Substitutions in an antibody Fv against a Rap1a immunity protein domain

The target was a Rap1a immunity protein domain-containing protein from Rhodobacterales.

Target sequence: MPRVNLALFMALIWPHTSFGAESPDFPVVHGRRPVVAEPFLRTGDAVALCLRRERQSQDYCNGLVRGYADYVVIRKKACIPATVTPQELVAVFAGPHVVVSTGYIDDLPAFETAVEMFISHFPCD

Starting heavy chain (HC) and light chain (LC), each numbered sequentially: VH: EVQLVQSGAEVKKPGSSVKVSCKASGGFFENVNISWVRQAPGQGLEWMGGISPVYGIKNYAQKFQGRVTITADESTSTAYMELSSLRSEDTAVYYCARHNAKDNPPPEDVGSWGQGTLVTVSS VL: NFMLTQPHSVSESPGKTVTISCTRSSGSIGLYGVYWYQQRPGSAPTTVIYRNDKRPSGVPDRFSGSIDSSSNSASLTISGLKTEDEADYYCQSVDLVAAVRVFGGGTKLTVL

In silico complex, binder last:
Amino acid sequence: MPRVNLALFMALIWPHTSFGAESPDFPVVHGRRPVVAEPFLRTGDAVALCLRRERQSQDYCNGLVRGYADYVVIRKKACIPATVTPQELVAVFAGPHVVVSTGYIDDLPAFETAVEMFISHFPCD
Amino acid sequence: EVQLVQSGAEVKKPGSSVKVSCKASGGFFENVNISWVRQAPGQGLEWMGGISPVYGIKNYAQKFQGRVTITADESTSTAYMELSSLRSEDTAVYYCARHNAKDNPPPEDVGSWGQGTLVTVSS
Amino acid sequence: NFMLTQPHSVSESPGKTVTISCTRSSGSIGLYGVYWYQQRPGSAPTTVIYRNDKRPSGVPDRFSGSIDSSSNSASLTISGLKTEDEADYYCQSVDLVAAVRVFGGGTKLTVL
């Protein structure tokens, strides 16, 4: 019976840090918050995912947009009615961008664009 | 550069409709956005609406909501703008404009304008 | 809903420099990319500036664009003015929420 390599599994999830560096492909996390060199999802890339017809891209888009919507609702920045569907949230986020998008809008963090769109379309008054 | 060729000038009576076409020689790609812009005699540019032809997503300026319909036929690379319930103040040159909606378009492919279509509305 | 305000007209002599302003009434002007269009009499508009300060191929480097965040305005600057620069100039910005493009009222440039 082959043994599961517990040492390899523990190395992937080991809670104490030896001073092993994570891959240089991501920002290194120091202390309580990461030092970020701009590894944020850009609006143009998020919109592109939402516009693809593949099920995997649509699932990713729905999860992304739901996370943004949850933030604004929990923080009381927007008041999204329970009757609003995931497809409607995607349309609010992505639809206007393709009609009027410019390179500057595409470069903005997708989070900030989504927050602006949801606050504007679903005000708490 | 991509050429936008519009249909010819039209003379219309009040209350009728007009449909202007705009054919793009380079075709419609995912990054193409087509706007319709009008210019009344001696006046400035006024955006009427736009469409992403590949995705079929469109929007209209509030002023034209309910009177304008913008469509595109991807197979013929042609966009259309139809304006209904024409009035004399709708007399204008109607332009189509193509934008490269890429976030960093190459300088040689930023966008282009059609030659314009004069629509005259007179009794 | 916002407006883009431009001066009605500007004039200057050949060889000099002119600046045309474009002030946005609400929301930050530079966030959505300002475009500038030149329209000579009887012709369709052409793009002279995109994304605030970029030039399309074929546009001379004497055309430049800039953003002033403190006045919430964009500027088109034309140096070394030539008589061929005499035209109407329009700025354009985006209202992302309404999903519309907004043009300024236009500025007639006269080269004396």
């Amino acid at each position: 019976m082959p043994r599961v390599n517990l040492a390899l599994f523990m190395a992937l999830i080991w809670p104490h840090t030896s001073f092993g560096a994570e891959s240089p492909d991501f920002p290194v996390v120091h202390g309580r918050r990461p030092v970020v060199a701009e590894p944020f999802l850009r609006t143009g890339d998020a919109v592109a995912l939402c516009l693809r017809r593949e099920r995997q891209s649509q699932d990713y888009c729905n999860g992304l947009v739901r996370g943004y919507a949850d933030y604004v609702v929990i923080r009381k920045k927007a008041c999204i009615p329970a009757t609003v569907t995931p497809q409607e949230l995607v349309a609010v986020f992505a639809g206007p961008h393709v009609v009027v998008s410019t390179g500057y809008i595409d470069d903005l963090p997708a989070f900030e664009t989504a927050v602006e769109m949801f606050i504007s379309h679903f005000p708490c008054d | 550069e991509v050429q936008l060729v519009q249909s010819g000038a039209e003379v219309k009576k009040p209350g009728s409709s007009v449909k202007v076409s705009c054919k793009a020689s380079g075709g419609f790609f995912e990054n193409v956005n087509i706007s319709w812009v009008r210019q009344a005699p001696g006046q400035g540019l006024e955006w009427m609406g736009g469409i992403s032809p590949v995705y079929g997503i469109k929007n209209y300026a509030q002023k034209f909501q309910g009177r304008v319909t913008i469509t595109a036929d991807e197979s013929t690379s042609t966009a259309y703008m139809e304006l209904s319930s024409l009035r004399s103040e709708d007399t204008a040159v109607y332009y189509c404009a193509r934008h490269n909606a890429k976030d960093n378009p190459p300088p040689e492919d930023v966008g282009s304008w059609g030659q314009g279509t004069l629509v005259t509305v007179s009794s | 809903n916002f407006m883009l305000t431009q001066p009605h007209s500007v004039s200057e002599s050949p060889g000099k420099t002119v600046t045309i302003s474009c002030t946005r009434s609400s929301g930050s002007i530079g966030l959505y990319g300002v475009y500038w269009y030149q329209q000579r009499p009887g012709s369709a508009p052409t793009t002279v500036i995109y994304r605030n300060d970029k030039r399309p191929s074929g546009v001379p480097d004497r055309f430049s664009g800039s953003i002033d965040s403190s006045s919430n305005s964009a500027s088109l600057t034309i140096s070394g003015l030539k008589t061929e620069d005499e035209a109407d100039y329009y700025c354009q910005s985006v209202d992302l929420v309404a999903a519309v493009r907004v043009f300024g009222g236009g500025t007639k440039l006269t080269v004396l």

All structures and binding outcomes described here were predicted by computation, not measured.

1. The first candidate carried lysine in place of HC Gly50, which grazed target Val99, and aspartate in place of LC Leu31, which lay against target Leu108. It was predicted to bind worse than the incumbent, the starting design. No reliable pose emerged, and neither substitution could be blamed alone.

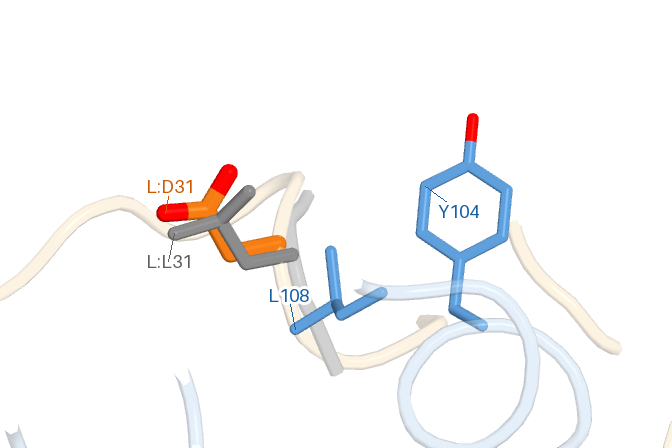
Aspartate in place of LC Leu31 near target Tyr104 and Leu108, with the old side chain gray, the new one orange and target residues blue. Only one of the repeated predictions is pictured each time, with dashes for its possible hydrogen bonds; only those that persist from model to model count as bonds in the text.

2. Aspartate replaced HC Gly50, histidine replaced LC Leu96, which touched target Pro96, Ile105 and Met117, and leucine replaced LC Val97, which touched target Ser120. Calculations indicated that the set disfavored complex formation. No dependable pose was found; a polar histidine may have suited that hydrophobic patch poorly.

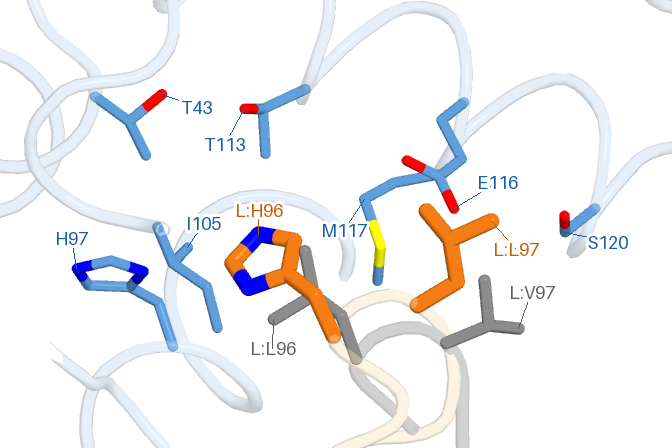
Histidine and leucine in place of LC Leu96 and Val97, near target Ile105, Met117 and Ser120.

3. Tryptophan replaced HC Tyr55, which rested on target Leu51, and valine replaced HC Lys102, which skimmed target Gly103 and Asp106. The variant was expected to bind about as well as the incumbent, which stayed. Tryptophan kept the Leu51 contact, suggesting that either ring could serve, although LC Asn52 lost its hold on target Tyr104.

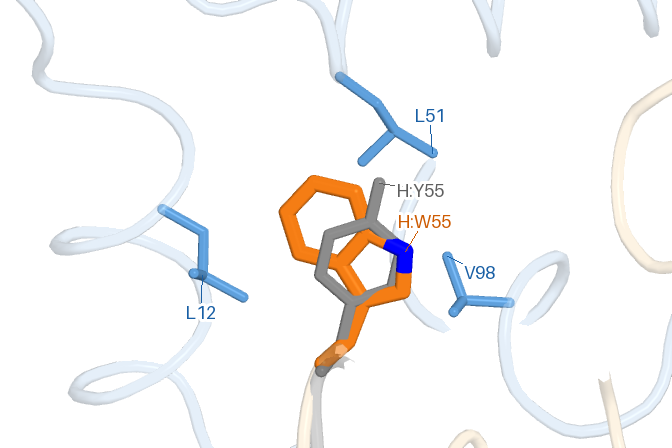
Tryptophan in place of HC Tyr55, near target Leu51 and Val98.

4. Phenylalanine replaced HC Tyr55, beside target Leu51, and tyrosine replaced LC Val94, which met target Val100. With these substitutions made, recognition was predicted to deteriorate. There was no convincing pose, so crowding by the larger tyrosine remained only a possibility.

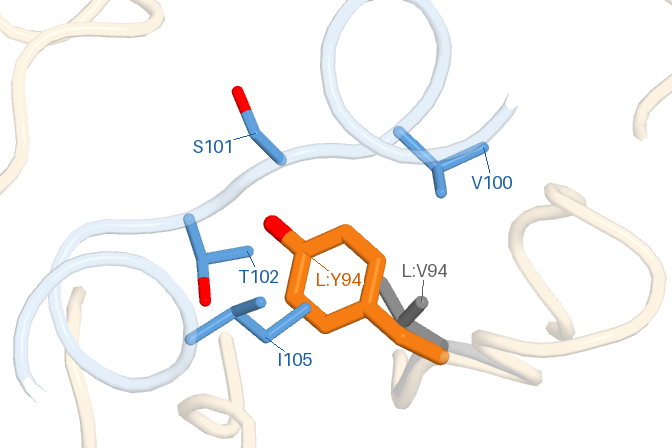
Tyrosine in place of LC Val94, near target Val100 and Thr102.

5. Isoleucine replaced LC Tyr32, which touched target Ile105 and made a hydrogen bond to target Glu116 and a backbone one with target Thr102. For predicted binding, this was detrimental. No reliable pose remained, perhaps because this design had no other bond to Glu116.

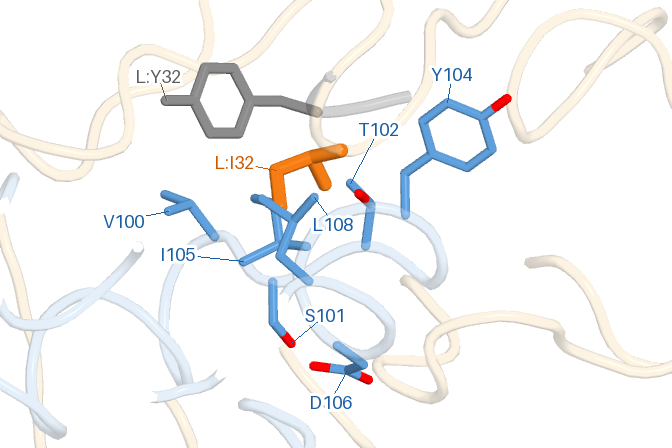
Isoleucine in place of LC Tyr32, near target Thr102 and Ile105.

6. Proline replaced HC Gly50, at the edge of target Val99. The modelled result was worse than the incumbent, with no trustworthy pose. Candidates with lysine, aspartate and proline here had all lost, suggesting a need for glycine's small size or flexibility, though only proline was tested alone.

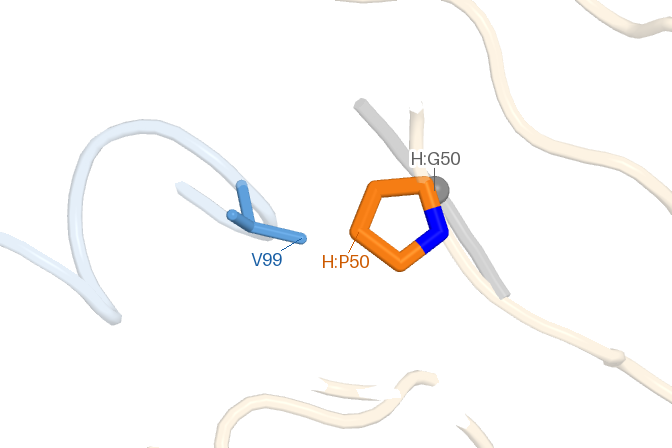
Proline in place of HC Gly50, near target Val99.

7. Lysine replaced HC Asp103 in CDR-H3, which touched target Asp106 and held its negative charge near both that residue and target Asp107. Calculations indicated that this strongly favored complex formation, and the candidate became the incumbent. Lysine formed a salt bridge with Asp107, probably turning repulsion into attraction, and HC Ala101 and LC Arg51 gained contacts with target Thr102.

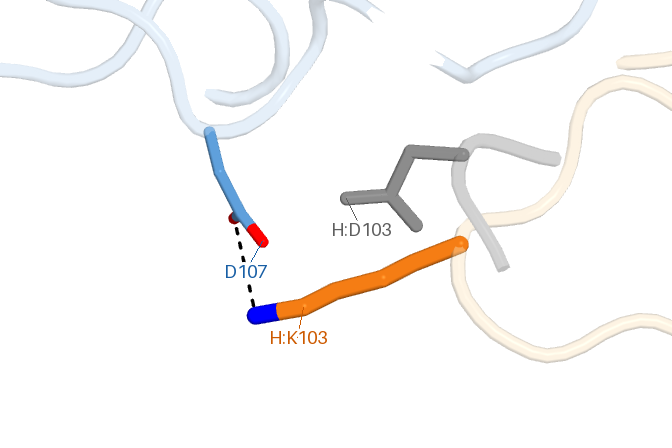
Lysine in place of HC Asp103, near target Asp107.

8. Arginine replaced HC Ala101, which touched target Thr102, and lysine replaced LC Leu31, now against target Ile105. The variant was expected to bind more tightly than the incumbent and succeeded it. Arginine formed a salt bridge with target Asp106, and lysine one with target Glu116. HC Glu30 also paired with target Arg52, while HC Lys103 lost its bridge. Better charge matching was the likely reason, though the credit could not be divided.

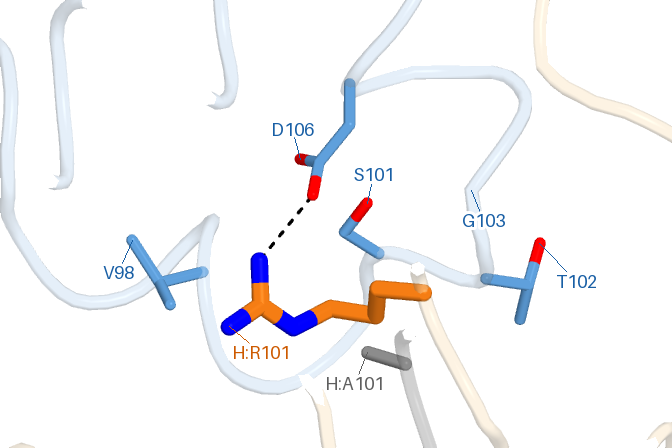
Arginine in place of HC Ala101, near target Ser101, Thr102 and Asp106.

9. Histidines replaced HC Arg101, the partner of target Asp106, and LC Arg101, which touched target Val100 and hydrogen-bonded to its backbone. With both made, recognition was predicted to continue essentially unaltered, and the incumbent stayed. The HC histidine hydrogen-bonded to Asp106 and the LC histidine still touched Val100, so a full positive charge seemed dispensable at both sites.

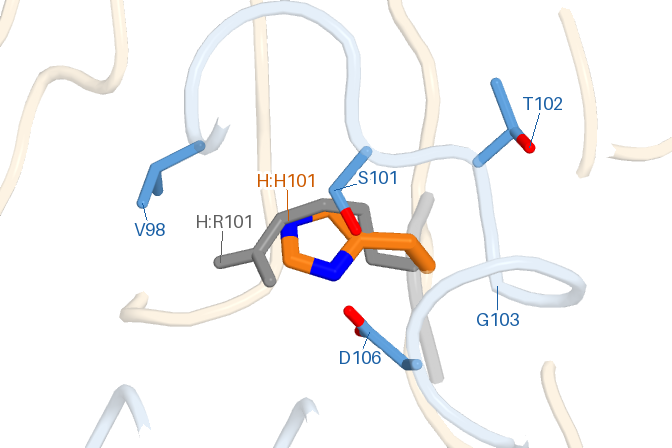
Histidine in place of HC Arg101, near target Ser101, Thr102 and Asp106.

10. Leucine replaced LC Ala99, which sat against target Pro96 and His97. As far as modelled binding went, this was neutral, and it was not kept. Leucine touched only Pro96, so its extra bulk apparently added little.

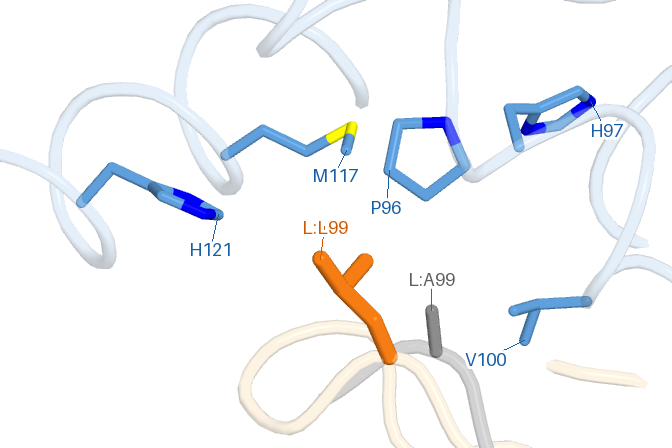
Leucine in place of LC Ala99, near target Pro96 and His97.

11. Aspartate replaced HC Ile51, which grazed target Val99; threonine replaced LC Tyr32, which contacted target Ile105, Leu108 and Glu116; and methionine replaced LC Arg101, at target Val100. The candidate was computed to be better than the incumbent, and all three were carried forward. Aspartate stayed peripheral, while threonine and methionine kept the Ile105 and Val100 contacts without the old hydrogen bonds. LC Asn52 again lay against target Tyr104, but the contacts did not clearly explain the gain.

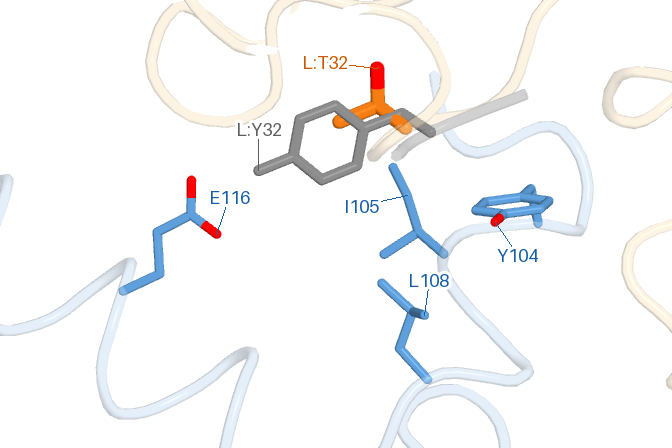
Threonine in place of LC Tyr32, near target Ile105, Leu108 and Glu116.

12. Tyrosine replaced LC Gln92, which scarcely reached target Thr102. Calculations indicated that this disfavored complex formation. Tyrosine made the same marginal contact, leaving the loss unexplained.

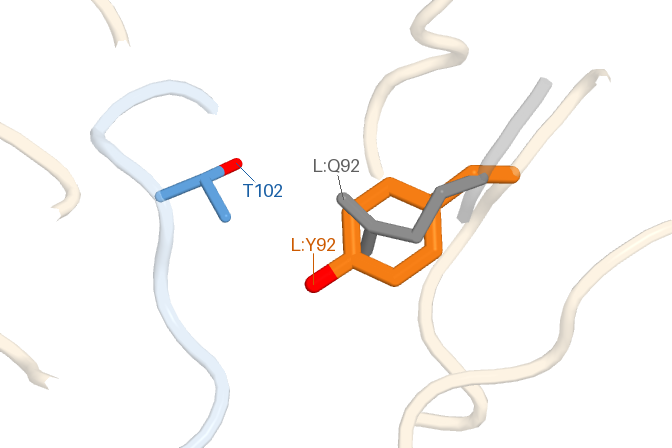
Tyrosine in place of LC Gln92, near target Thr102.

13. Phenylalanine replaced LC Thr32, which rested on target Ile105. The variant was expected to bind less tightly than the incumbent. The ring also reached target Leu108 and Glu116, but the bridge from HC Glu30 to target Arg52 disappeared. A bulky nonpolar group beside a carboxylate may have unsettled the fit.

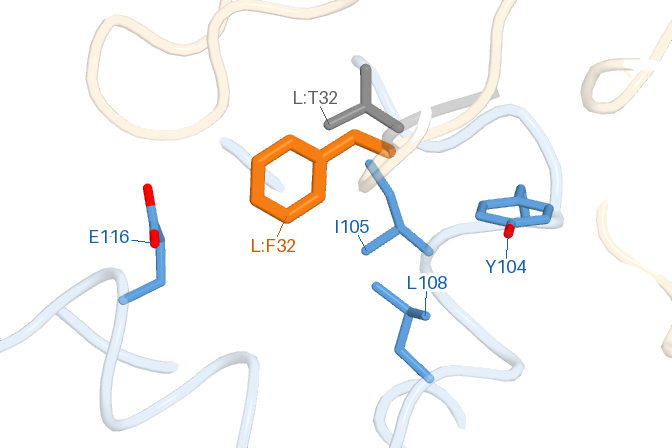
Phenylalanine in place of LC Thr32, near target Ile105, Leu108 and Glu116.

14. Serine replaced HC Asp51, which skimmed target Val99, and aspartate replaced HC Asn59, which touched target Pro96 and Val99. With this pair made, recognition was predicted to deteriorate. Aspartate hydrogen-bonded to target His97, but the pose shifted, moving several contacts toward target Val100 and breaking the HC Glu30 bridge. The rearrangement probably cost more than the new bond supplied.

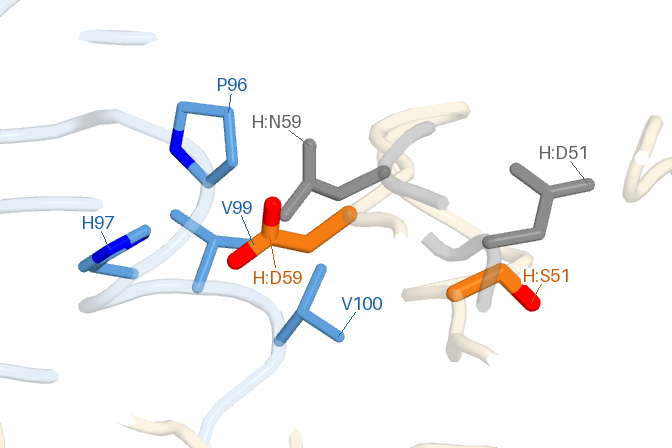
Aspartate and serine in place of HC Asn59 and Asp51, near target Pro96, His97, Val99 and Val100.

15. Isoleucine replaced HC Glu30, the partner of target Arg52, and leucine replaced HC Lys58, which grazed target Val99. For predicted binding, the pair was detrimental. Isoleucine found no lasting contact and leucine stayed marginal, making the lost salt bridge the likelier cause.

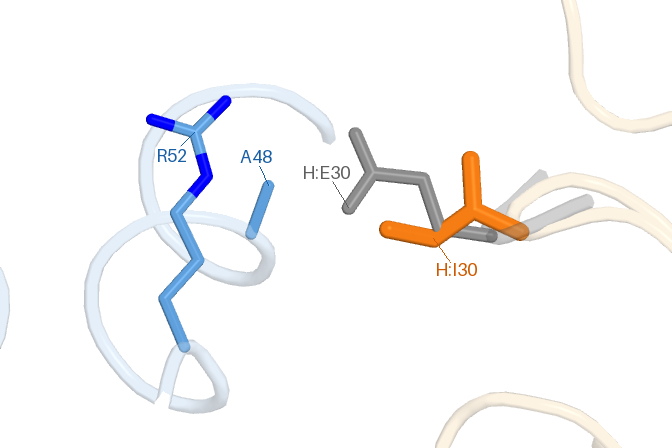
Isoleucine in place of HC Glu30, near target Ala48 and Arg52.

16. Arginine replaced LC Val100, which only brushed the target's own Val100. The modelled result was about equivalent to the incumbent, which was retained. Arginine was just as peripheral, which presumably explained the tolerance.

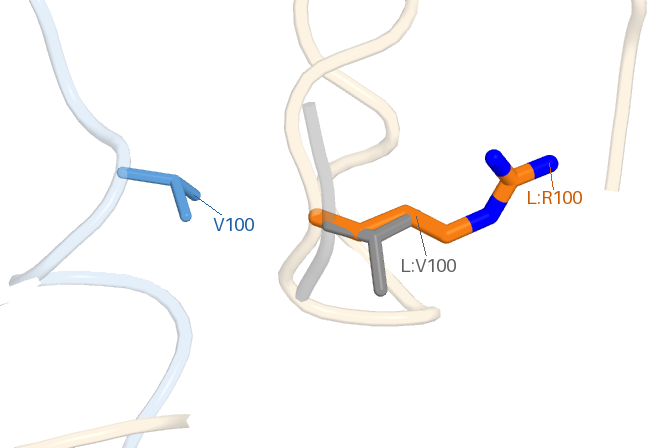
Arginine in place of LC Val100, near target Val100.

17. Proline replaced HC Glu30, bridged to target Arg52, and tyrosine replaced LC Thr32, against target Ile105. Calculations indicated that the pair disfavored complex formation. Tyrosine recovered its hydrogen bond to target Glu116, but proline made no stable contact, and the bond apparently did not make up for the missing bridge.

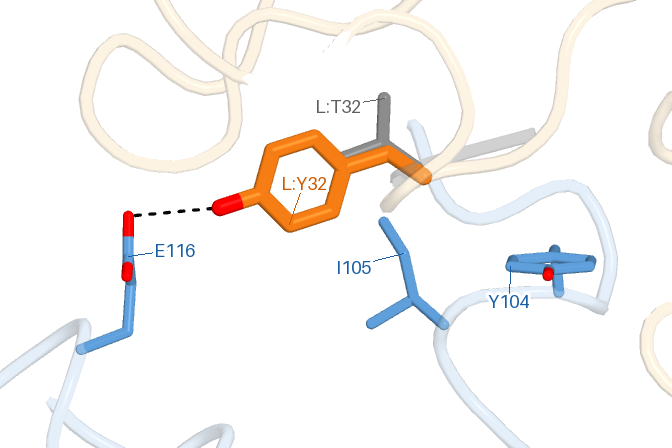
Tyrosine in place of LC Thr32, near target Ile105 and Glu116.

Candidate 11 was the best overall and was predicted to bind far better than the starting design. It carried HC Asp51, Arg101 and Lys103, and LC Lys31, Thr32 and Met101.

Final sequence: VH: EVQLVQSGAEVKKPGSSVKVSCKASGGFFENVNISWVRQAPGQGLEWMGGDSPVYGIKNYAQKFQGRVTITADESTSTAYMELSSLRSEDTAVYYCARHNRKKNPPPEDVGSWGQGTLVTVSS VL: NFMLTQPHSVSESPGKTVTISCTRSSGSIGKTGVYWYQQRPGSAPTTVIYRNDKRPSGVPDRFSGSIDSSSNSASLTISGLKTEDEADYYCQSVDLVAAVMVFGGGTKLTVL

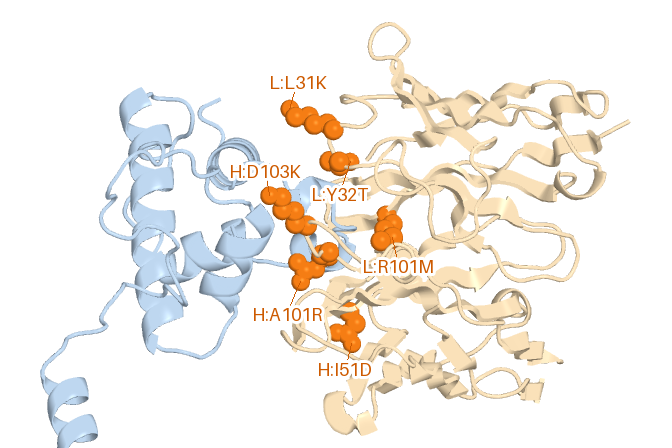
The final complex, with the target pale blue, the binder pale orange and side chains that differ from the start as orange spheres.

The predictions most clearly favored a basic CDR-H3 facing target Asp106 and Asp107. Removing the acid at HC 103 may have mattered more than any one bridge, since the lysine finally lay against target Arg42. HC 101 suited arginine or a hydrogen-bonding histidine, and LC Arg51 paired with target Asp107. The bridge from LC Lys31 was absent from the final interface. An acid at HC 30 appeared valuable: it was never changed alone, but every candidate that lost its bridge to target Arg52 fared worse.

Around these charges, the favored design used nonpolar packing: an aromatic HC 55 and aliphatic HC Ile57 on target Leu51, LC Val94 and Met101 on target Val100, and LC Leu96 on target Ile105 and Met117. HC Asn33 and LC Tyr35 hydrogen-bonded to the target backbone, and LC Asn52 to target Tyr104. The predictions disfavored proline at HC 50, isoleucine or phenylalanine at LC 32 and tyrosine at LC 92. Less certainly, because other substitutions accompanied them, they also argued against charge at HC 50, aspartate at HC 59, bulk at LC 94 and polarity at LC 96.